# Fitting a minibinder to a RadC-like JAB domain

This site on a RadC-like JAB domain-containing protein from Halanaerobium posed a mixed chemical problem: an exposed strand offered backbone hydrogen bonds, while the hydrophobic patch beside it was ringed by arginines and lysines.

Target sequence: MVKNYKNKILRTYRKINSTERAVHLFCSVIHFDRRDSKMLAAVAIDPDKKLTTLKIIDQSFDAKNAAPGEIFSKINIDPGSRLIFAQNKFDLPEPSLAEIRFAKNLKEAAELMGIQFIDYLSIAEYDNYLSFKDSKYIKF

Starting binder: MLLVQFEVSRSLLEILEERLRVLKEKARERGITLIINFIEDDEDGNRLEVRIYLEPNNNSDSDEAIFEILSLIFELVSEVQRRQ

A model of the two together, with the target as the first chain:
Amino acid sequence: MVKNYKNKILRTYRKINSTERAVHLFCSVIHFDRRDSKMLAAVAIDPDKKLTTLKIIDQSFDAKNAAPGEIFSKINIDPGSRLIFAQNKFDLPEPSLAEIRFAKNLKEAAELMGIQFIDYLSIAEYDNYLSFKDSKYIKF
Amino acid sequence: MLLVQFEVSRSLLEILEERLRVLKEKARERGITLIINFIEDDEDGNRLEVRIYLEPNNNSDSDEAIFEILSLIFELVSEVQRRQ
């Protein structure tokens, strides 16, 4: 009963204290597992890891042509904010070289703006995903 | 208070406003006030940023209601995106 299990988790949980919970948020609320286009999105959390902001950054995301610095010019996010970024994938979660380069440049831009870059997630399904931090695709 | 942000074409603004009006009433029935702002995103005004603040009332603050309304917001975003 996958639907009932997801609803129970959503009903009792707002604190994003693990990669698994972040992935479930992107899938269950932002619907990353059901999108028919490449997306980049972010969620912000407070010091207690409670969700404060959800933003769709790009609905036709292409890492080769994306400009990481421009992302922060349009975000209503204060310095000191804590962000988890995510991209969806249609088949396998493993990132391309362009996606790795984009995430690295995005982290550098975030740090210049005083934003805490918590992680960058690559999500194919709620049970098929990876964390760039845990997988060591970029240096934290 | 939660904030949801996404971009929309100005050509879809009328449809989005009507759908958001319905959603705002549904959220109010669940004890959630939606505050919706539109902000010009580029120089010629063809793109708008939508900011939706979700504020639960004092005596109806179920996480379930908040996440149900969030899911409905993102379903609407998907529908609007397909029209672009």

The 84-residue binder paired its first strand with target T52 to I56 and laid its second helix across target V29, I30 and L54. Nothing was measured in a lab; all structures and effects were computed. Each round edited the parent, the best design up to that point. Residues belong to the binder unless marked as the target's.

## The second helix

Round 1 made F67M, where the phenylalanine had rested against target L10 and R14. The variant ranked higher and became the parent. Methionine contacted target Y13, R14 and L51, and M1 and D63 gained contacts with target R14. A flexible chain probably fitted this corner better than a rigid ring.

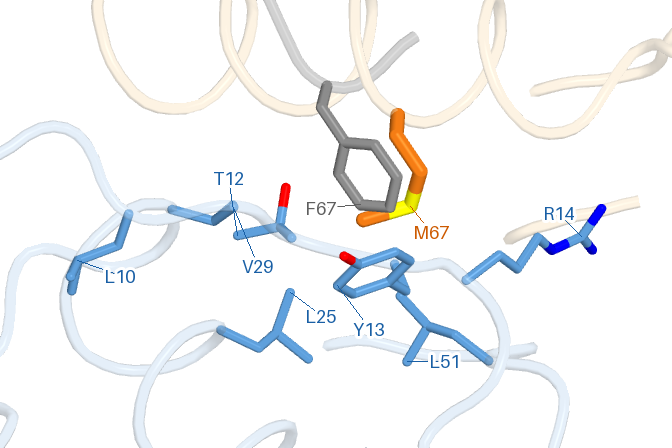
F67M near target Y13, R14 and L51, with the old side chain gray, the new one orange and target residues blue. Throughout, dashed lines are the polar contacts of just the one model drawn; the text follows the consensus of the predictions, so the two can differ.

Round 2 combined M1L+F74Y+Q81Y. M1's backbone had bonded to target R14, F74 had covered target V29, I30, L54 and I56, and Q81 had hydrogen-bonded to target R35 and Q59. The result scored far below the parent. Y74 bonded to the backbone of target L54, Y81 lost the glutamine's hydrogen bonds, and Q5 lost its backbone pairing with target I56. Disturbed strand pairing may have contributed.

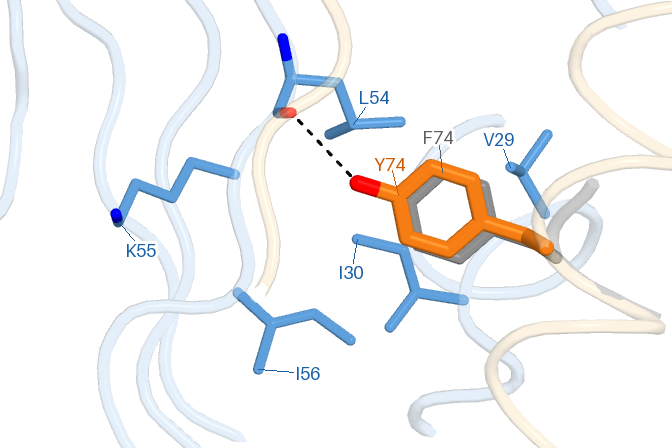
F74Y among target V29, I30, L54 and I56.

In round 3, D63S+E75K+V77L replaced an aspartate salt-bridged to target R14 and K50, plus residues that grazed target H31 and I56. It was predicted to be strongly deleterious. S63 made neither bridge, and S78 lost its hydrogen bond to target H31. The missing charge pairing was a likely cause, though it was not isolated.

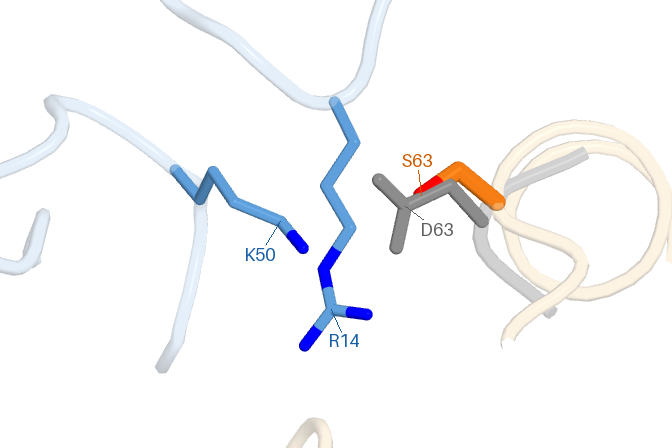
D63S beside target R14 and K50.

Round 4 tried F74L+E75Q, changing the ring on the hydrophobic patch and a glutamate at the edge of target H31. The pair outperformed the parent in silico and was carried forward. L74 retained target V29 and L54, while Q75 stayed peripheral. Less bulk may have helped the helix settle, although removing the charge could also have mattered.

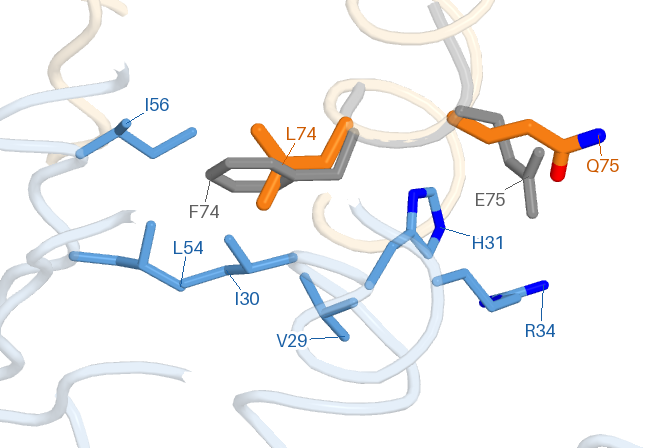
F74L+E75Q with target V29, I30, H31 and L54.

Round 5 made D63Q+M67D+S78Y. D63 had bridged target R14 and K50, M67 had lain against target Y13, R14 and L51, and S78 had skimmed target H31. The variant ranked far lower and could not be placed reliably on the target. Removing the bridging charge and putting a carboxylate into a largely nonpolar contact were both plausible causes.

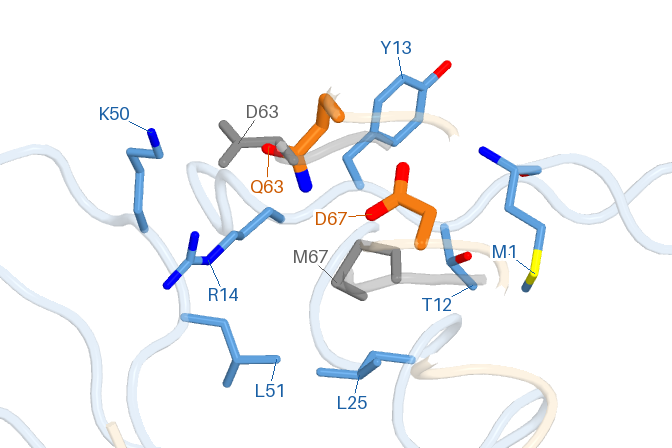
M67D+D63Q overlaid on the parent's pose, near target Y13, R14, K50 and L51.

## The paired strand and the hydrophobic patch

Round 6 introduced L3R+Q5E in the paired strand, where the side chains had leaned on target T53 and K55, respectively. It underperformed in silico by a wide margin. Pairing survived, R3 reached the backbone of target N76, and E5 formed a salt bridge with target K55. M1 and L2 lost contacts with target R14 and T53, but that hardly explained so large a drop.

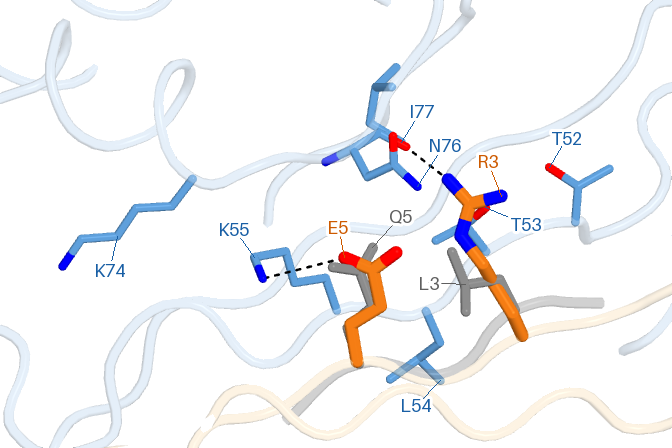
L3R+Q5E opposite target T53, K55 and N76.

Round 7 tested L70Y at a leucine seated on target V29 and L54. This scored far below the parent, with no dependable binding geometry. The space was probably too tight for tyrosine.

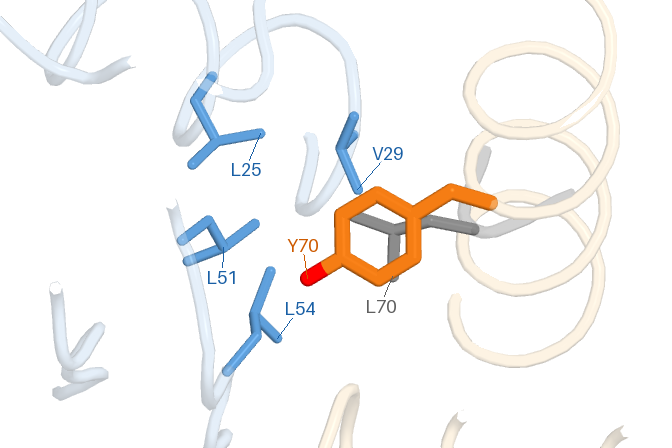
L70Y overlaid on the parent's pose, among target L25, V29, L51 and L54.

Round 8, L70A+Q81D, changed the same leucine and a glutamine that by then only brushed target Q59. The prediction was neutral, and the parent stayed. A70 and D81 made only faint contacts, but V4 met target L54 and S71 met target S28 and V29, perhaps compensating for the lost leucine.

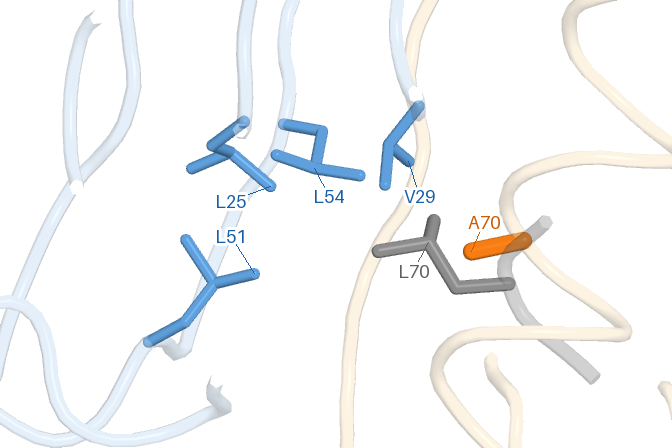
L70A facing target L25, V29, L51 and L54.

## The first strand and the rim

Round 9 made L3R+S62N+Q75E. L3 had rested on target T53, S62 had no stable partner, and Q75 had grazed target H31. The design ranked lower. R3 kept the backbone pairing but traded its contact with target T53 for a bond to the backbone of target N76, and M1 let go of target R14. These shifts did not single out a cause.

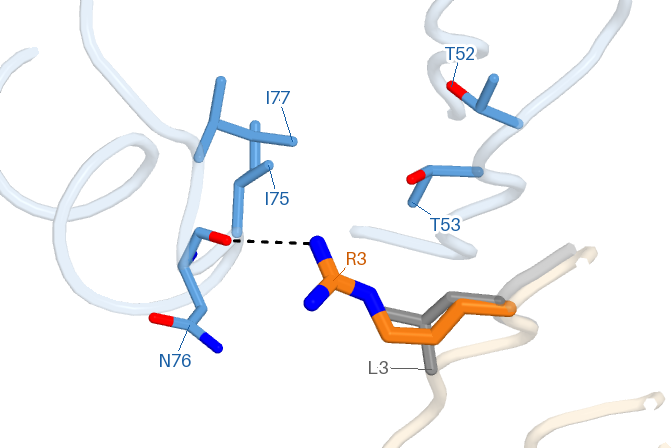
L3R near target T52, T53 and N76.

In round 10, L2N+S60A+E68L altered a leucine lying against target L51, T52 and T53, along with two residues lacking lasting target contacts. The set was predicted to be strongly deleterious, and no trustworthy complex emerged. Loss of L2's nonpolar contact was the simplest reading, though the other edits could have contributed.

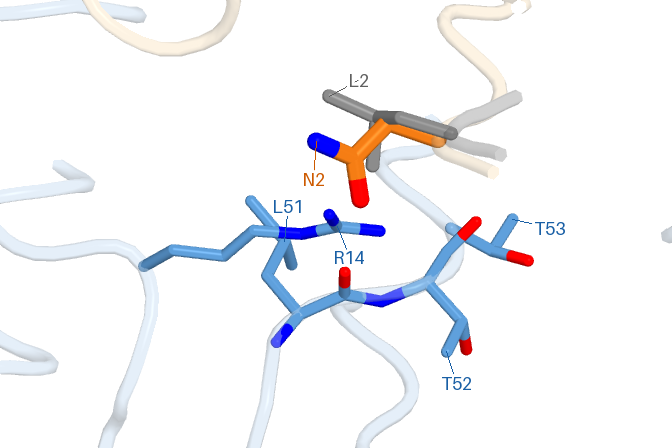
L2N overlaid on the parent's pose, beside target R14, L51, T52 and T53.

Round 11 tried S78F at a serine just within reach of target H31. It ranked level with the parent and was not kept. The ring met target I30, R35 and I56, suggesting room for bulk here but little reward.

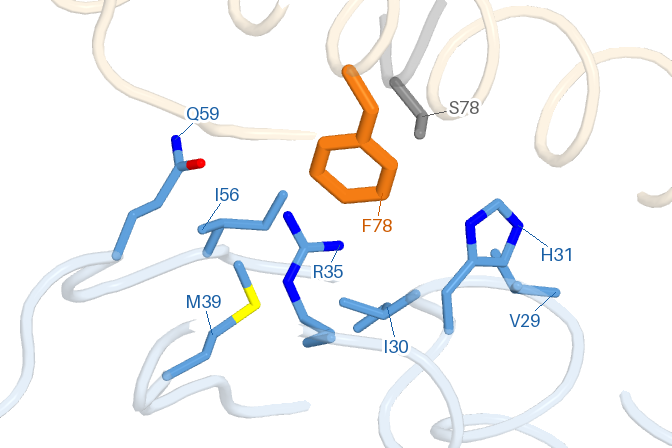
S78F among target I30, H31, R35 and I56.

Round 12 made S60Y in a loop position with no consistent target contact. The variant underperformed in silico. Tyrosine found no partner either; elsewhere, M1 lost its bond to target R14 and E7 gained a salt bridge with target K74. The contacts gave no clear explanation.

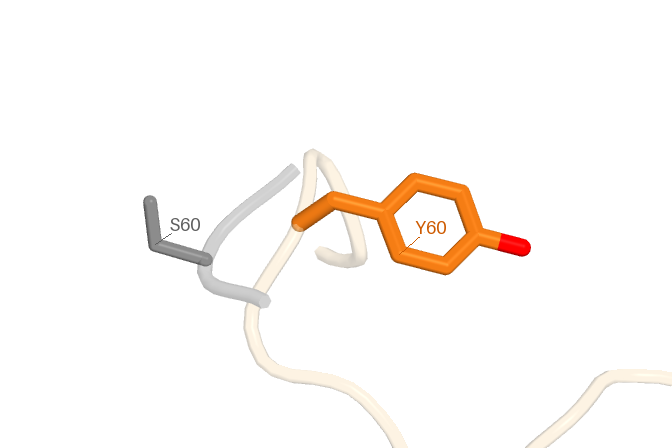
S60Y with the old binder overlaid on the new pose and no target residue close enough to draw.

## The helix face and its charged flanks

Round 13 combined S71K+L74G+Q81D. L74 had sat on target V29 and L54, while S71 and Q81 had only skimmed target V29 and Q59. The design scored above the parent and replaced it. K71 reached target T12, and D81 formed a salt bridge with target R35 and a hydrogen bond with target Q59. G74 touched little, but V77 and S78 engaged target I56 and H31. Removing the side chain may have let the helix reseat, though no edit could be credited alone.

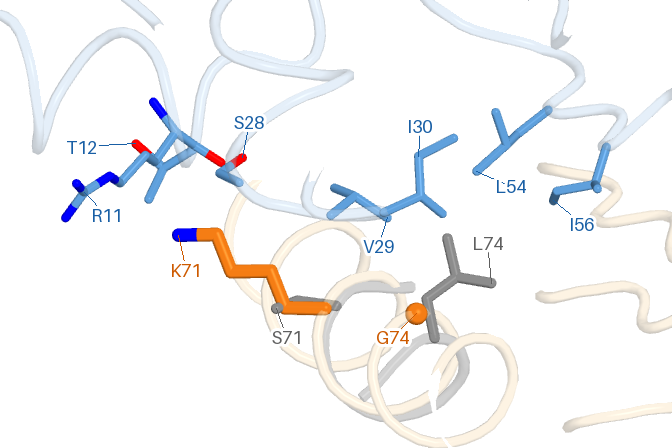
L74G+S71K with target T12, V29, I30 and L54.

Round 14 made L3R+E18R+S78F. L3 had contacted target T53, E18 had no regular partner, and S78 had hydrogen-bonded to target H31. The set was predicted to be neutral and was left behind. R3 again bonded to target N76 and F78 met target H31, R34 and R35, while V77 lost target I56. Gains and losses may have cancelled.

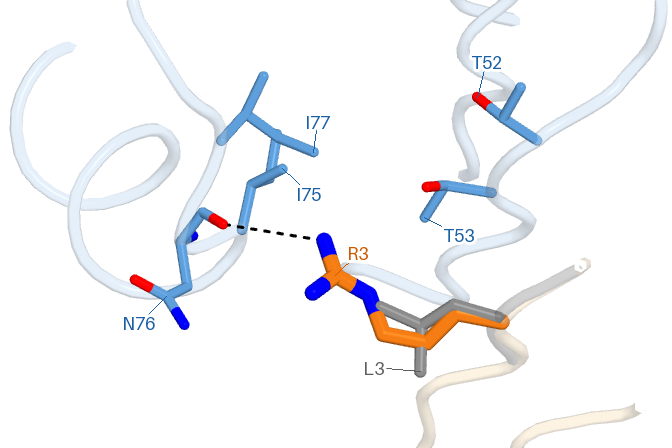
L3R beside target T53, I75 and N76.

Round 15 tested Q5E+E43R+V77H, where Q5 had leaned on target K55, V77 had touched target I56, and E43 had no stable contact. It scored about even with the parent, which was retained. E5 bridged to target K55, and H77 hydrogen-bonded to target R35 and Q59. The new polar contacts may only have repaid the cost of shedding water.

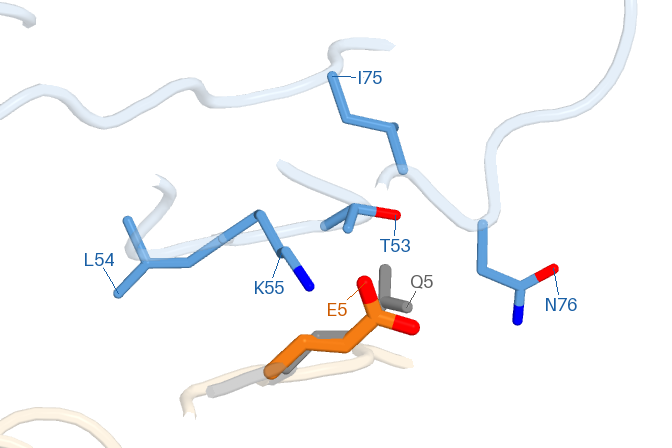
Q5E near target T53, K55 and N76.

In round 16, E7L+D63K replaced a glutamate grazing target Q59 and the aspartate paired with target R14 and K50. The variant ranked far lower, and its placement was uncertain. Lysine probably repelled those basic residues, consistent with the earlier drops when D63 was replaced.

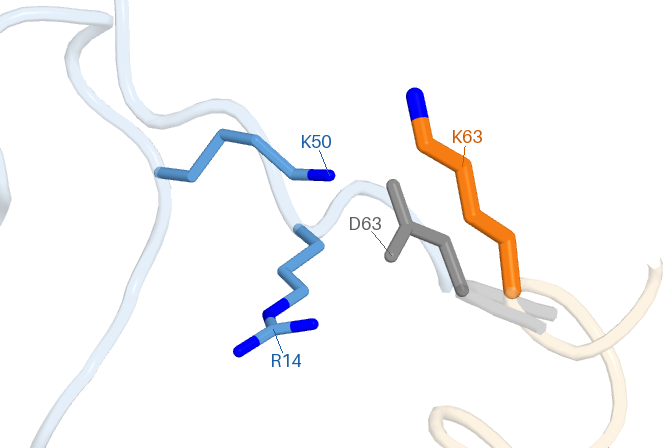
D63K overlaid on the parent's pose, next to target R14 and K50.

Round 17 paired E43R+S78F, changing the unengaged loop glutamate and the serine bonded to target H31. The ranking was essentially unchanged, so the parent stood. F78 lay against target H31, R34 and R35, but V77 lost target I56 and R43 approached the like-charged target K74, possibly offsetting any gain.

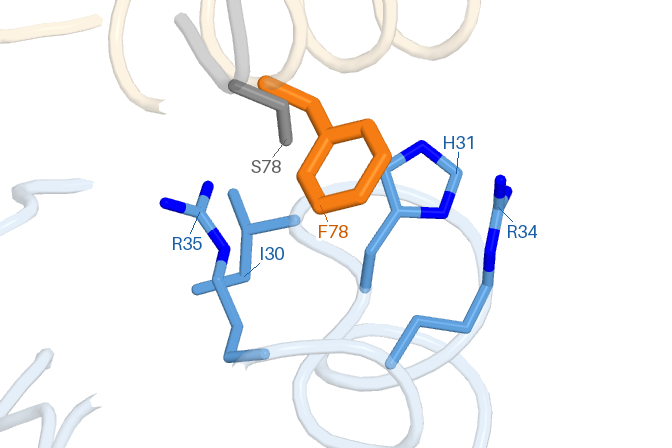
S78F beside target I30, H31, R34 and R35.

## The whole interface

The best design came from round 13 and ranked far higher than the start, carrying F67M+S71K+F74G+E75Q+Q81D.

Final binder: MLLVQFEVSRSLLEILEERLRVLKEKARERGITLIINFIEDDEDGNRLEVRIYLEPNNNSDSDEAIMEILKLIGQLVSEVDRRQ

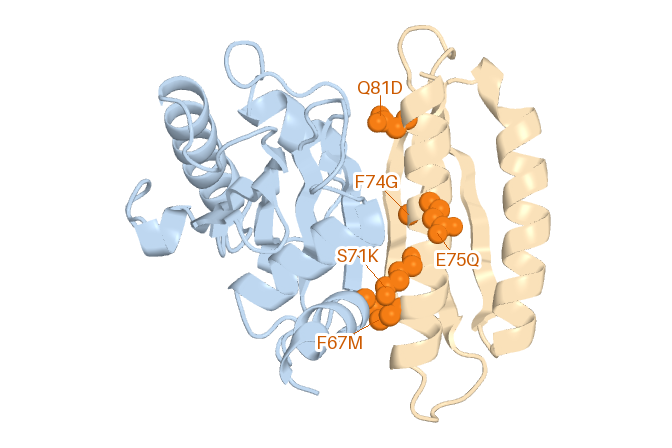
The final complex, with the target pale blue, the binder pale orange and side chains that differ from the start as orange spheres.

The predictions favored a strand paired through the backbones of L3 and Q5 with target T52, L54 and I56, flanked by nonpolar L2 and F6, with E49 bridging to target K55. On the helix, they favored flexible, nonpolar M67 and an acid at each end: D63 for target R14 and K50, and D81 for target R35. Between these, the preferred face had an aliphatic residue at 70, lysine at 71 and little bulk at 74. Of the retained edits, only F67M was tested alone.

The predictions argued against tyrosine at 70 or 60 and, from combined edits only, against tyrosine at 74, aspartate at 67, asparagine at 2 or losing the acid at 63. Arginine at 3, glutamate at 5 and phenylalanine at 78 made new contacts without improving any design, so the fit of the helix appeared to matter more than added contacts at the rim.